# Side-chain swaps in a minibinder against a Paraburkholderia Nudix protein

The starting design was a 71-residue minibinder, modelled against a Nudix hydrolase domain-containing protein from Paraburkholderia. Nothing was measured: all structures and outcomes came from prediction.

Target: MAMKHRATVICHEAGHVLLVARTLSRWALPGGRVKPGETLRDAALRELREETSLQAMNVTYLFQFGGIRTRHYVFVATLPGDAIPKPANEIERCGWFPVSRIASLPASVSTRGIVQLMGHAMGALKRPHEGMRAARRRLRKQNAGTLGAYEHAPTRKRGHAAKRGKRTLR

Starting binder: QSPEEKAEKMMEKYQKTYKDSDKLFFVQMDKFDPESGKWFRRYALYELKKDESGKYVLEQIPPSKVEEIER

A model of the two together, with the target as the first chain:
Amino acid sequence: MAMKHRATVICHEAGHVLLVARTLSRWALPGGRVKPGETLRDAALRELREETSLQAMNVTYLFQFGGIRTRHYVFVATLPGDAIPKPANEIERCGWFPVSRIASLPASVSTRGIVQLMGHAMGALKRPHEGMRAARRRLRKQNAGTLGAYEHAPTRKRGHAAKRGKRTLR
Amino acid sequence: QSPEEKAEKMMEKYQKTYKDSDKLFFVQMDKFDPESGKWFRRYALYELKKDESGKYVLEQIPPSKVEEIER
């Protein structure tokens, strides 16, 4: 089976990461398959915009994270000031989650691994002192308008389309 | 052989050893070495494990355990 190549985007602010979910799907990092003729960097920028309405100023490559049939090329986005994500296209929900919640959040397997590894790769998630509290309050307010009952595990088929049968490797 | 091909072969080998293979991950990172002033490409295997409280935690497979499996 051919390896799937996905550009996967971390937006990190104040110890939170931005996640998205399709209807009845687990939470996942923004991202998607690279189109023919598209660079991984351009795919990352495009997928973030298409799924969250965010236009990143830049994306910076961090690492590759490879499962059985899918290789994630993981980027960190640099966002404008108080950028506000809005679900778009096939995304029903988006929201900011504390990194500490990823181990128990109903998220895709790869998202759980990538977010946990990001914390290790970027060093300790040490706060800049007082600015972090204000940012966290803002992020909680943003979530209050968009998450509601969907913060918990939805009834679902396997996550986003990228987790389909190729991953069974049998 | 490319780093991607090496990663795929290592993943396949260790999946036969680990029953819960859907949670085994190969990671490629570039790390800066301040002593040499150069960037080095590093590879590592991780397993996503469920702890006693039901949380999924990413744990690196120790290089020594990897070498033992390869024998």

The binder's first strand paired with a target strand, with backbone hydrogen bonds from Phe26 and Gln28 to the target's Gly66 and Gln64. Binder residues Phe25, Val27, Met29, Tyr46 and Leu58 covered a largely hydrophobic surface spanning that strand and a neighbouring helix. Each variant was compared with the template, the best design up to that point.

## Glu4Phe, Glu8Asp, Met11Phe and Leu58Ala

This variant had phenylalanine in place of both Glu4 and Met11, aspartate in place of Glu8, and alanine in place of Leu58. The first three, on the binder's first helix, had only grazed the target. Leu58, on the third strand, had rested against the target's Gly113, Gln116 and Leu117.

The variant scored below the template, with no reliable pose. Shortening Leu58 may have left a gap, but the swaps could not be judged separately.

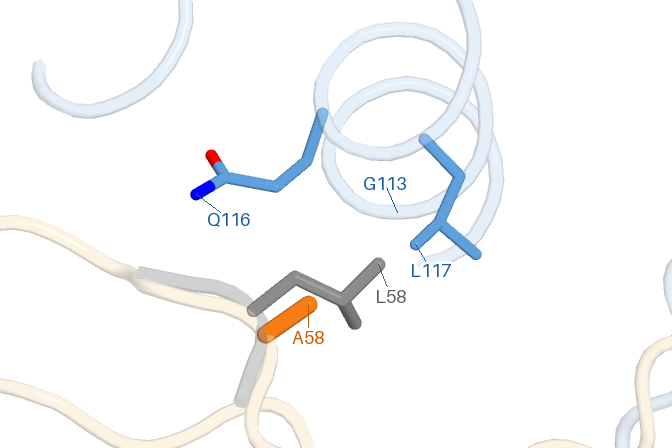
Alanine (orange) in place of Leu58 (gray), with the target's Gly113, Gln116 and Leu117 (blue). Throughout, dashed lines are the polar contacts of just the one model drawn; a bond that most other predictions lack is treated as absent in the text.

## Asp30Leu

Leucine went in place of Asp30, a first-strand residue without lasting target contact. The model judged this variant less likely to bind and could not place it confidently. The contacts offered no explanation.

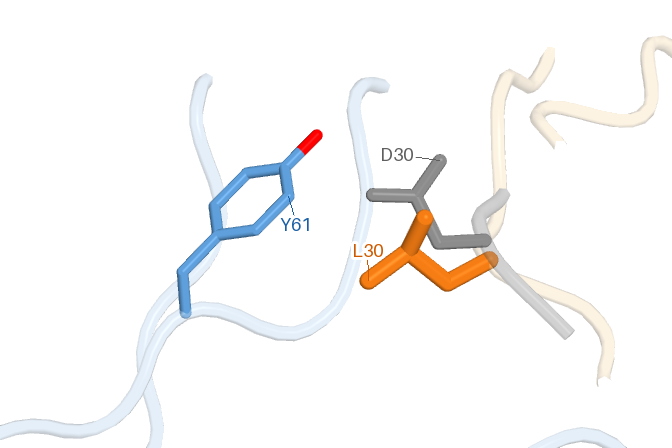
Leucine in place of Asp30, with the target's Tyr61.

## Tyr46Asp

Aspartate was tried in place of Tyr46, which reached from the second strand to the target's Leu117. Predicted affinity was far lower, and no dependable pose emerged. A short, charged side chain probably made a poor substitute for an aromatic ring covering leucine.

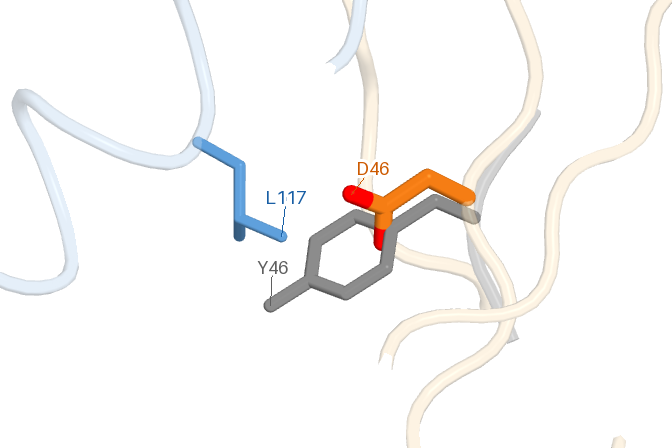
Aspartate in place of Tyr46, with the target's Leu117.

## Glu4Leu

Leucine in place of Glu4 changed a helix residue that had brushed the target's Gln64 and Arg71. The variant scored about level with the template, which was retained. Leucine made no steady contact, suggesting that the glutamate had contributed little.

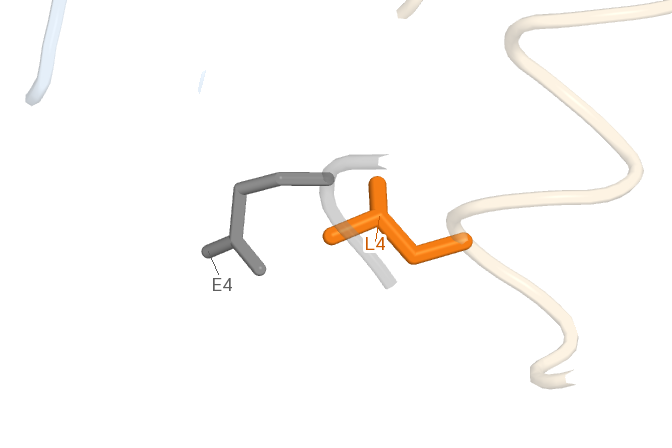
Leucine in place of Glu4, with no target residue close enough to draw.

## Glu8Asp, Asp22Gln, Tyr56Trp and Val57Thr

Aspartate went in place of Glu8, glutamine in place of Asp22, tryptophan in place of Tyr56, and threonine in place of Val57. Only Tyr56, on the third strand, had been closely engaged: it lay against the target's Arg112, and its backbone hydrogen-bonded to Ala103 and Gln116.

The combination was expected to be a weaker binder. Its pose was uncertain, and no single swap could be blamed.

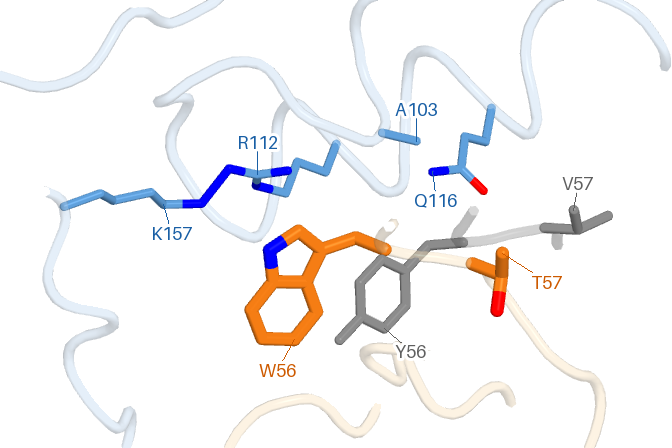
Tryptophan in place of Tyr56 and threonine in place of Val57, with the target's Ala103, Arg112 and Gln116.

## Leu58Glu

Glutamate went in place of Leu58, whose side chain sat against the target's helix at Gly113, Gln116 and Leu117. By the model, binding became much less likely, and no convincing pose was found. Burying a carboxylate against glycine and leucine would probably cost its hydration without supplying a charged partner.

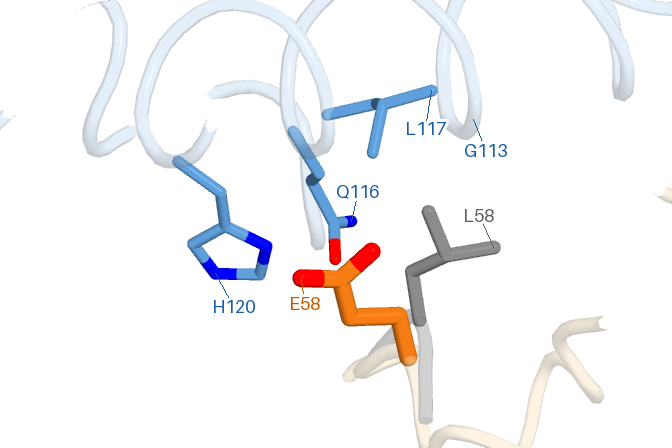
Glutamate in place of Leu58, with the target's Gly113, Gln116, Leu117 and His120.

## Asp22Glu

Glutamate in place of Asp22 lengthened a loop residue that had skimmed the target's Ile68 and Val109. Predicted affinity was higher, and this variant became the template. Glu22 merely grazed the target's Val109, so its contacts did not explain the gain.

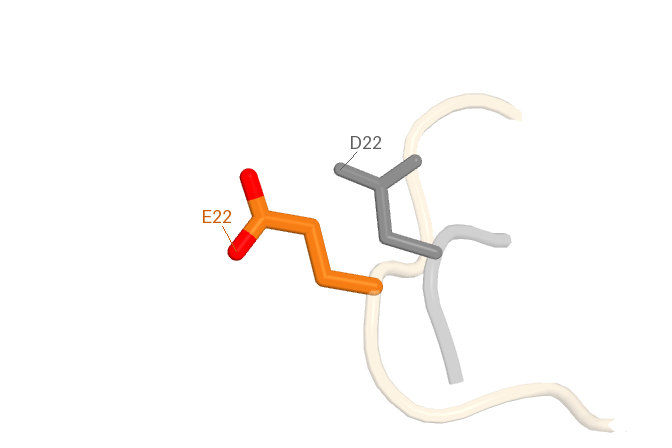
Glutamate in place of Asp22, with no target residue close enough to draw.

## Met11Phe

Phenylalanine was tried alone in place of Met11, a helix residue in faint contact with the target's Gly66. It scored above the template and was carried forward.

The ring still only brushed that glycine, but the pose shifted and the binder's Glu22 formed a salt bridge with the target's Arg69. The benefit may therefore have been indirect, through how the binder was seated.

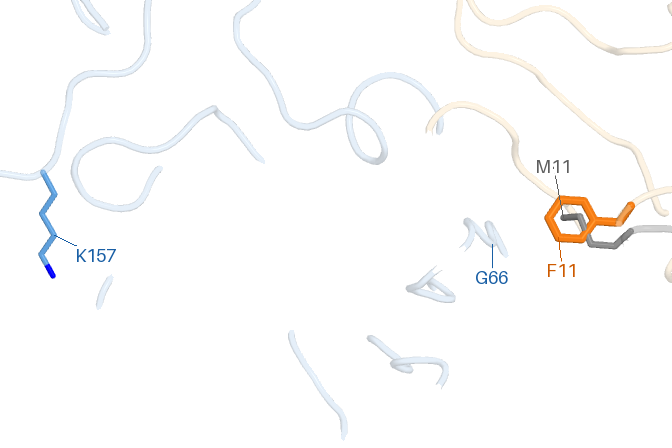
Phenylalanine in place of Met11, with the target's Gly66 and Lys157.

## Phe26Ala, Gln28Asp, Tyr46Phe and Lys55Leu

This variant put alanine in place of Phe26, aspartate in place of Gln28, phenylalanine in place of Tyr46, and leucine in place of Lys55. The first two had paired with the target's strand, while Tyr46 and Lys55 had touched its Leu117 and Ala103, respectively.

It was expected to be a far weaker binder and had no trustworthy pose. Alanine and aspartate favor strands less than the residues they replaced and may have loosened the pairing, though neither was tested alone.

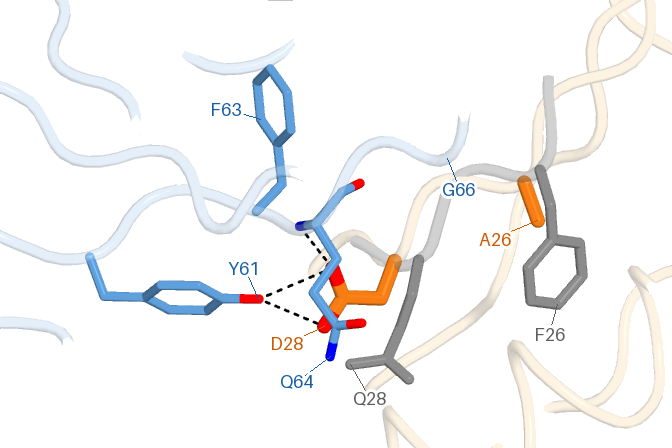
Aspartate in place of Gln28 and alanine in place of Phe26, with the target's Tyr61, Phe63, Gln64 and Gly66.

## Ser21Pro

Proline went in place of Ser21, a loop residue just within reach of the target's Ile68. Predicted affinity was essentially unchanged, so the template stayed. Proline kept that light touch, while the pose moved and the binder's Leu48 lost contact with the target's Arg112. Any loop stiffening brought no evident net gain.

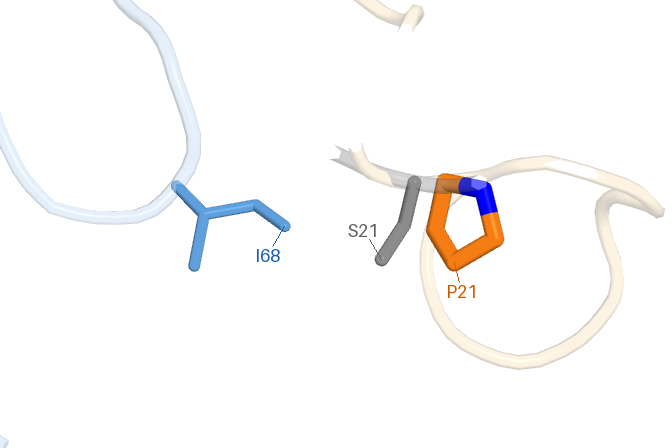
Proline in place of Ser21, with the target's Ile68.

## Glu4Lys, Ala44Ser, Leu48Ile and Tyr56Trp

Lysine went in place of Glu4, serine in place of Ala44, isoleucine in place of Leu48, and tryptophan in place of Tyr56. The first two had lacked steady target contacts. Leu48, on the second strand, had met the target's Val109 and Arg112, and Tyr56 had also leaned on that arginine.

The model rated this variant more likely to bind, and all four swaps entered the template. Trp56 preserved the tyrosine's contacts and backbone hydrogen bonds, while Ile48 kept only the target's Val109. As the pose shifted, the binder's Phe25 gained the target's Ser110, and Met29 left the target's His120. A broader ring against arginine, or isoleucine's preference for strands, might have helped, but neither was isolated.

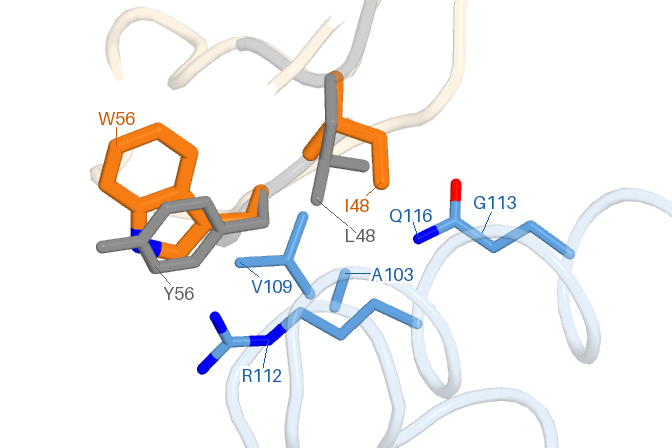
Tryptophan in place of Tyr56 and isoleucine in place of Leu48, with the target's Ala103, Val109, Arg112, Gly113 and Gln116.

## Glu22His

Histidine was tried in place of Glu22, which in this template only skimmed the target's Ile68 and Val109. The two designs scored about alike, and glutamate stayed. Histidine made the same light contacts in a shifted pose, suggesting that a negative charge was not essential here.

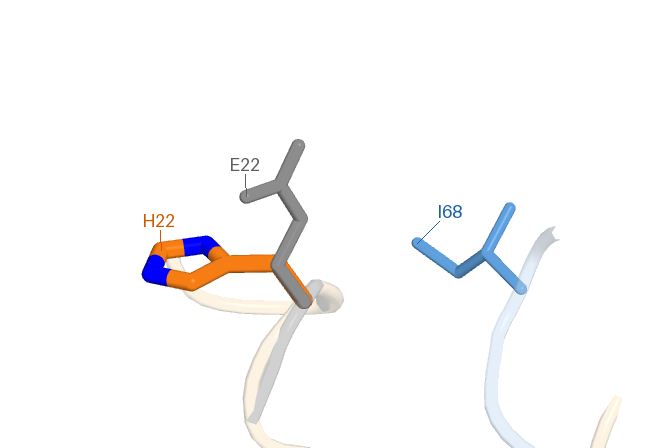
Histidine in place of Glu22, with the target's Ile68.

## Leu58Phe

Phenylalanine in place of Leu58 enlarged the side chain facing the target's Gly113, Gln116 and Leu117. This variant was expected to be a weaker binder than the template.

The ring reached the target's Phe65 and Arg112 but lost Leu117. The binder shifted, its Met29 regaining the target's His120 and its Phe25 losing Ser110. Taken with the alanine and glutamate variants, this suggested a site suited to a medium-sized hydrophobic side chain.

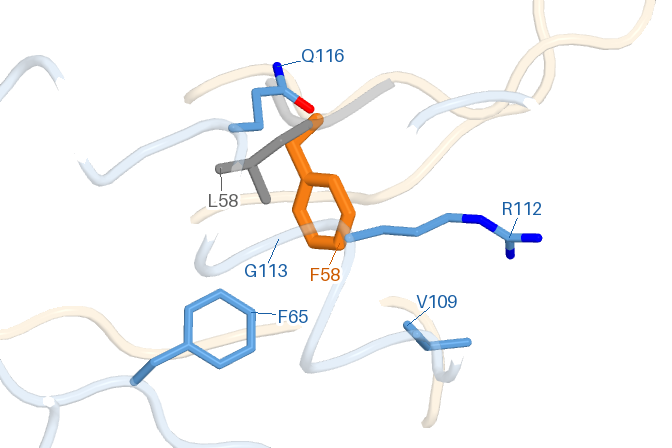
Phenylalanine in place of Leu58, with the target's Phe65, Val109, Arg112, Gly113 and Gln116.

## Gln15Lys, Ser21Pro, Lys23Asn and Lys65Leu

Lysine went in place of Gln15, proline in place of Ser21, asparagine in place of Lys23, and leucine in place of Lys65. Gln15, on the first helix, and Ser21 had grazed the target's Ile68. Lys23, in the loop, had brushed its Val109, and Lys65, on the fourth strand, had made no lasting contact.

Predicted affinity was far higher, making this the template. Lys15 settled against the target's Ile68, plausibly through its long aliphatic stem, while the other swaps added no contacts of their own. The binder's Met29 and Lys31 also engaged the target's His120 and Ala124, respectively. Proline alone had been neutral earlier, and credit could not be assigned within the group.

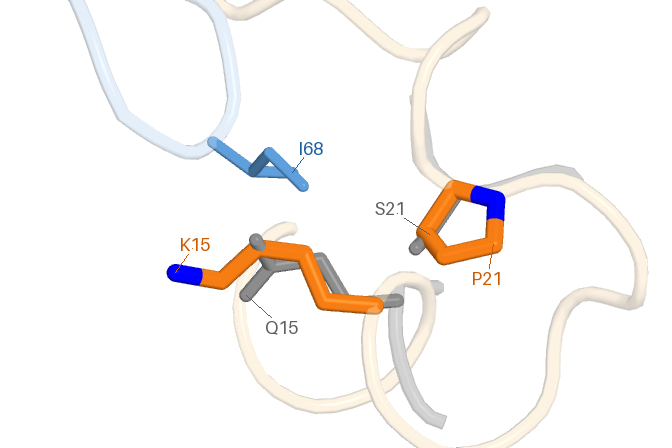
Lysine in place of Gln15 and proline in place of Ser21, with the target's Ile68.

## Ile61Val

Valine in place of Ile61 trimmed a loop residue with no persistent target contact. The variant scored below the template and was dropped. Valine made no steady contact either, leaving the loss unexplained.

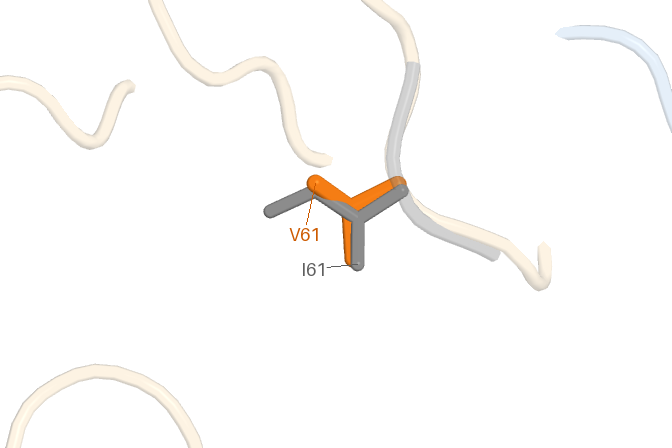
Valine in place of Ile61, with no target residue close enough to draw.

## The final design

The best design carried Lys4, Phe11, Lys15, Pro21, Glu22, Asn23, Ser44, Ile48, Trp56 and Leu65. It was expected to be a far stronger binder than the start, with a confidently modelled interface.

Final binder: QSPKEKAEKMFEKYKKTYKDPENLFFVQMDKFDPESGKWFRRYSLYEIKKDESGKWVLEQIPPSLVEEIER

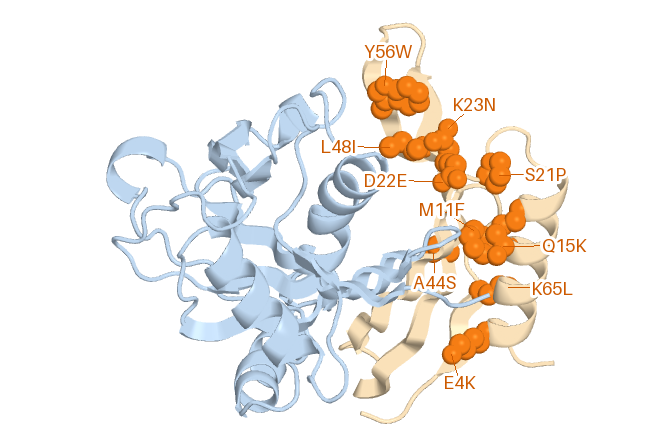
The final complex, with the target pale blue, the binder pale orange, and side chains that differ from the start as orange spheres.

## What the target wants

The predictions favored a binder strand paired with the target's Gln64 and Gly66 through Gln28 and Phe26. Beside these, hydrophobic Phe25, Val27 and Met29 covered the target's Phe63, Phe65, Val109 and Leu117.

Along the target's helix, the preferred binder had leucine at 58 over Gly113 and Leu117, tyrosine at 46 against Leu117, isoleucine at 48 by Val109, and an aromatic ring at 56 against Arg112. At the rim, its long Lys15 and Glu22 side chains met the target's Ile68, with Glu22 also bridging to Arg69. Phenylalanine was favored over methionine at binder position 11 despite little direct contact.

The predictions argued most clearly against acidic side chains at binder positions 46 and 58, and also against phenylalanine at 58. They favored keeping the binder's Asp30 and Ile61 too, although neither held a steady contact with the target.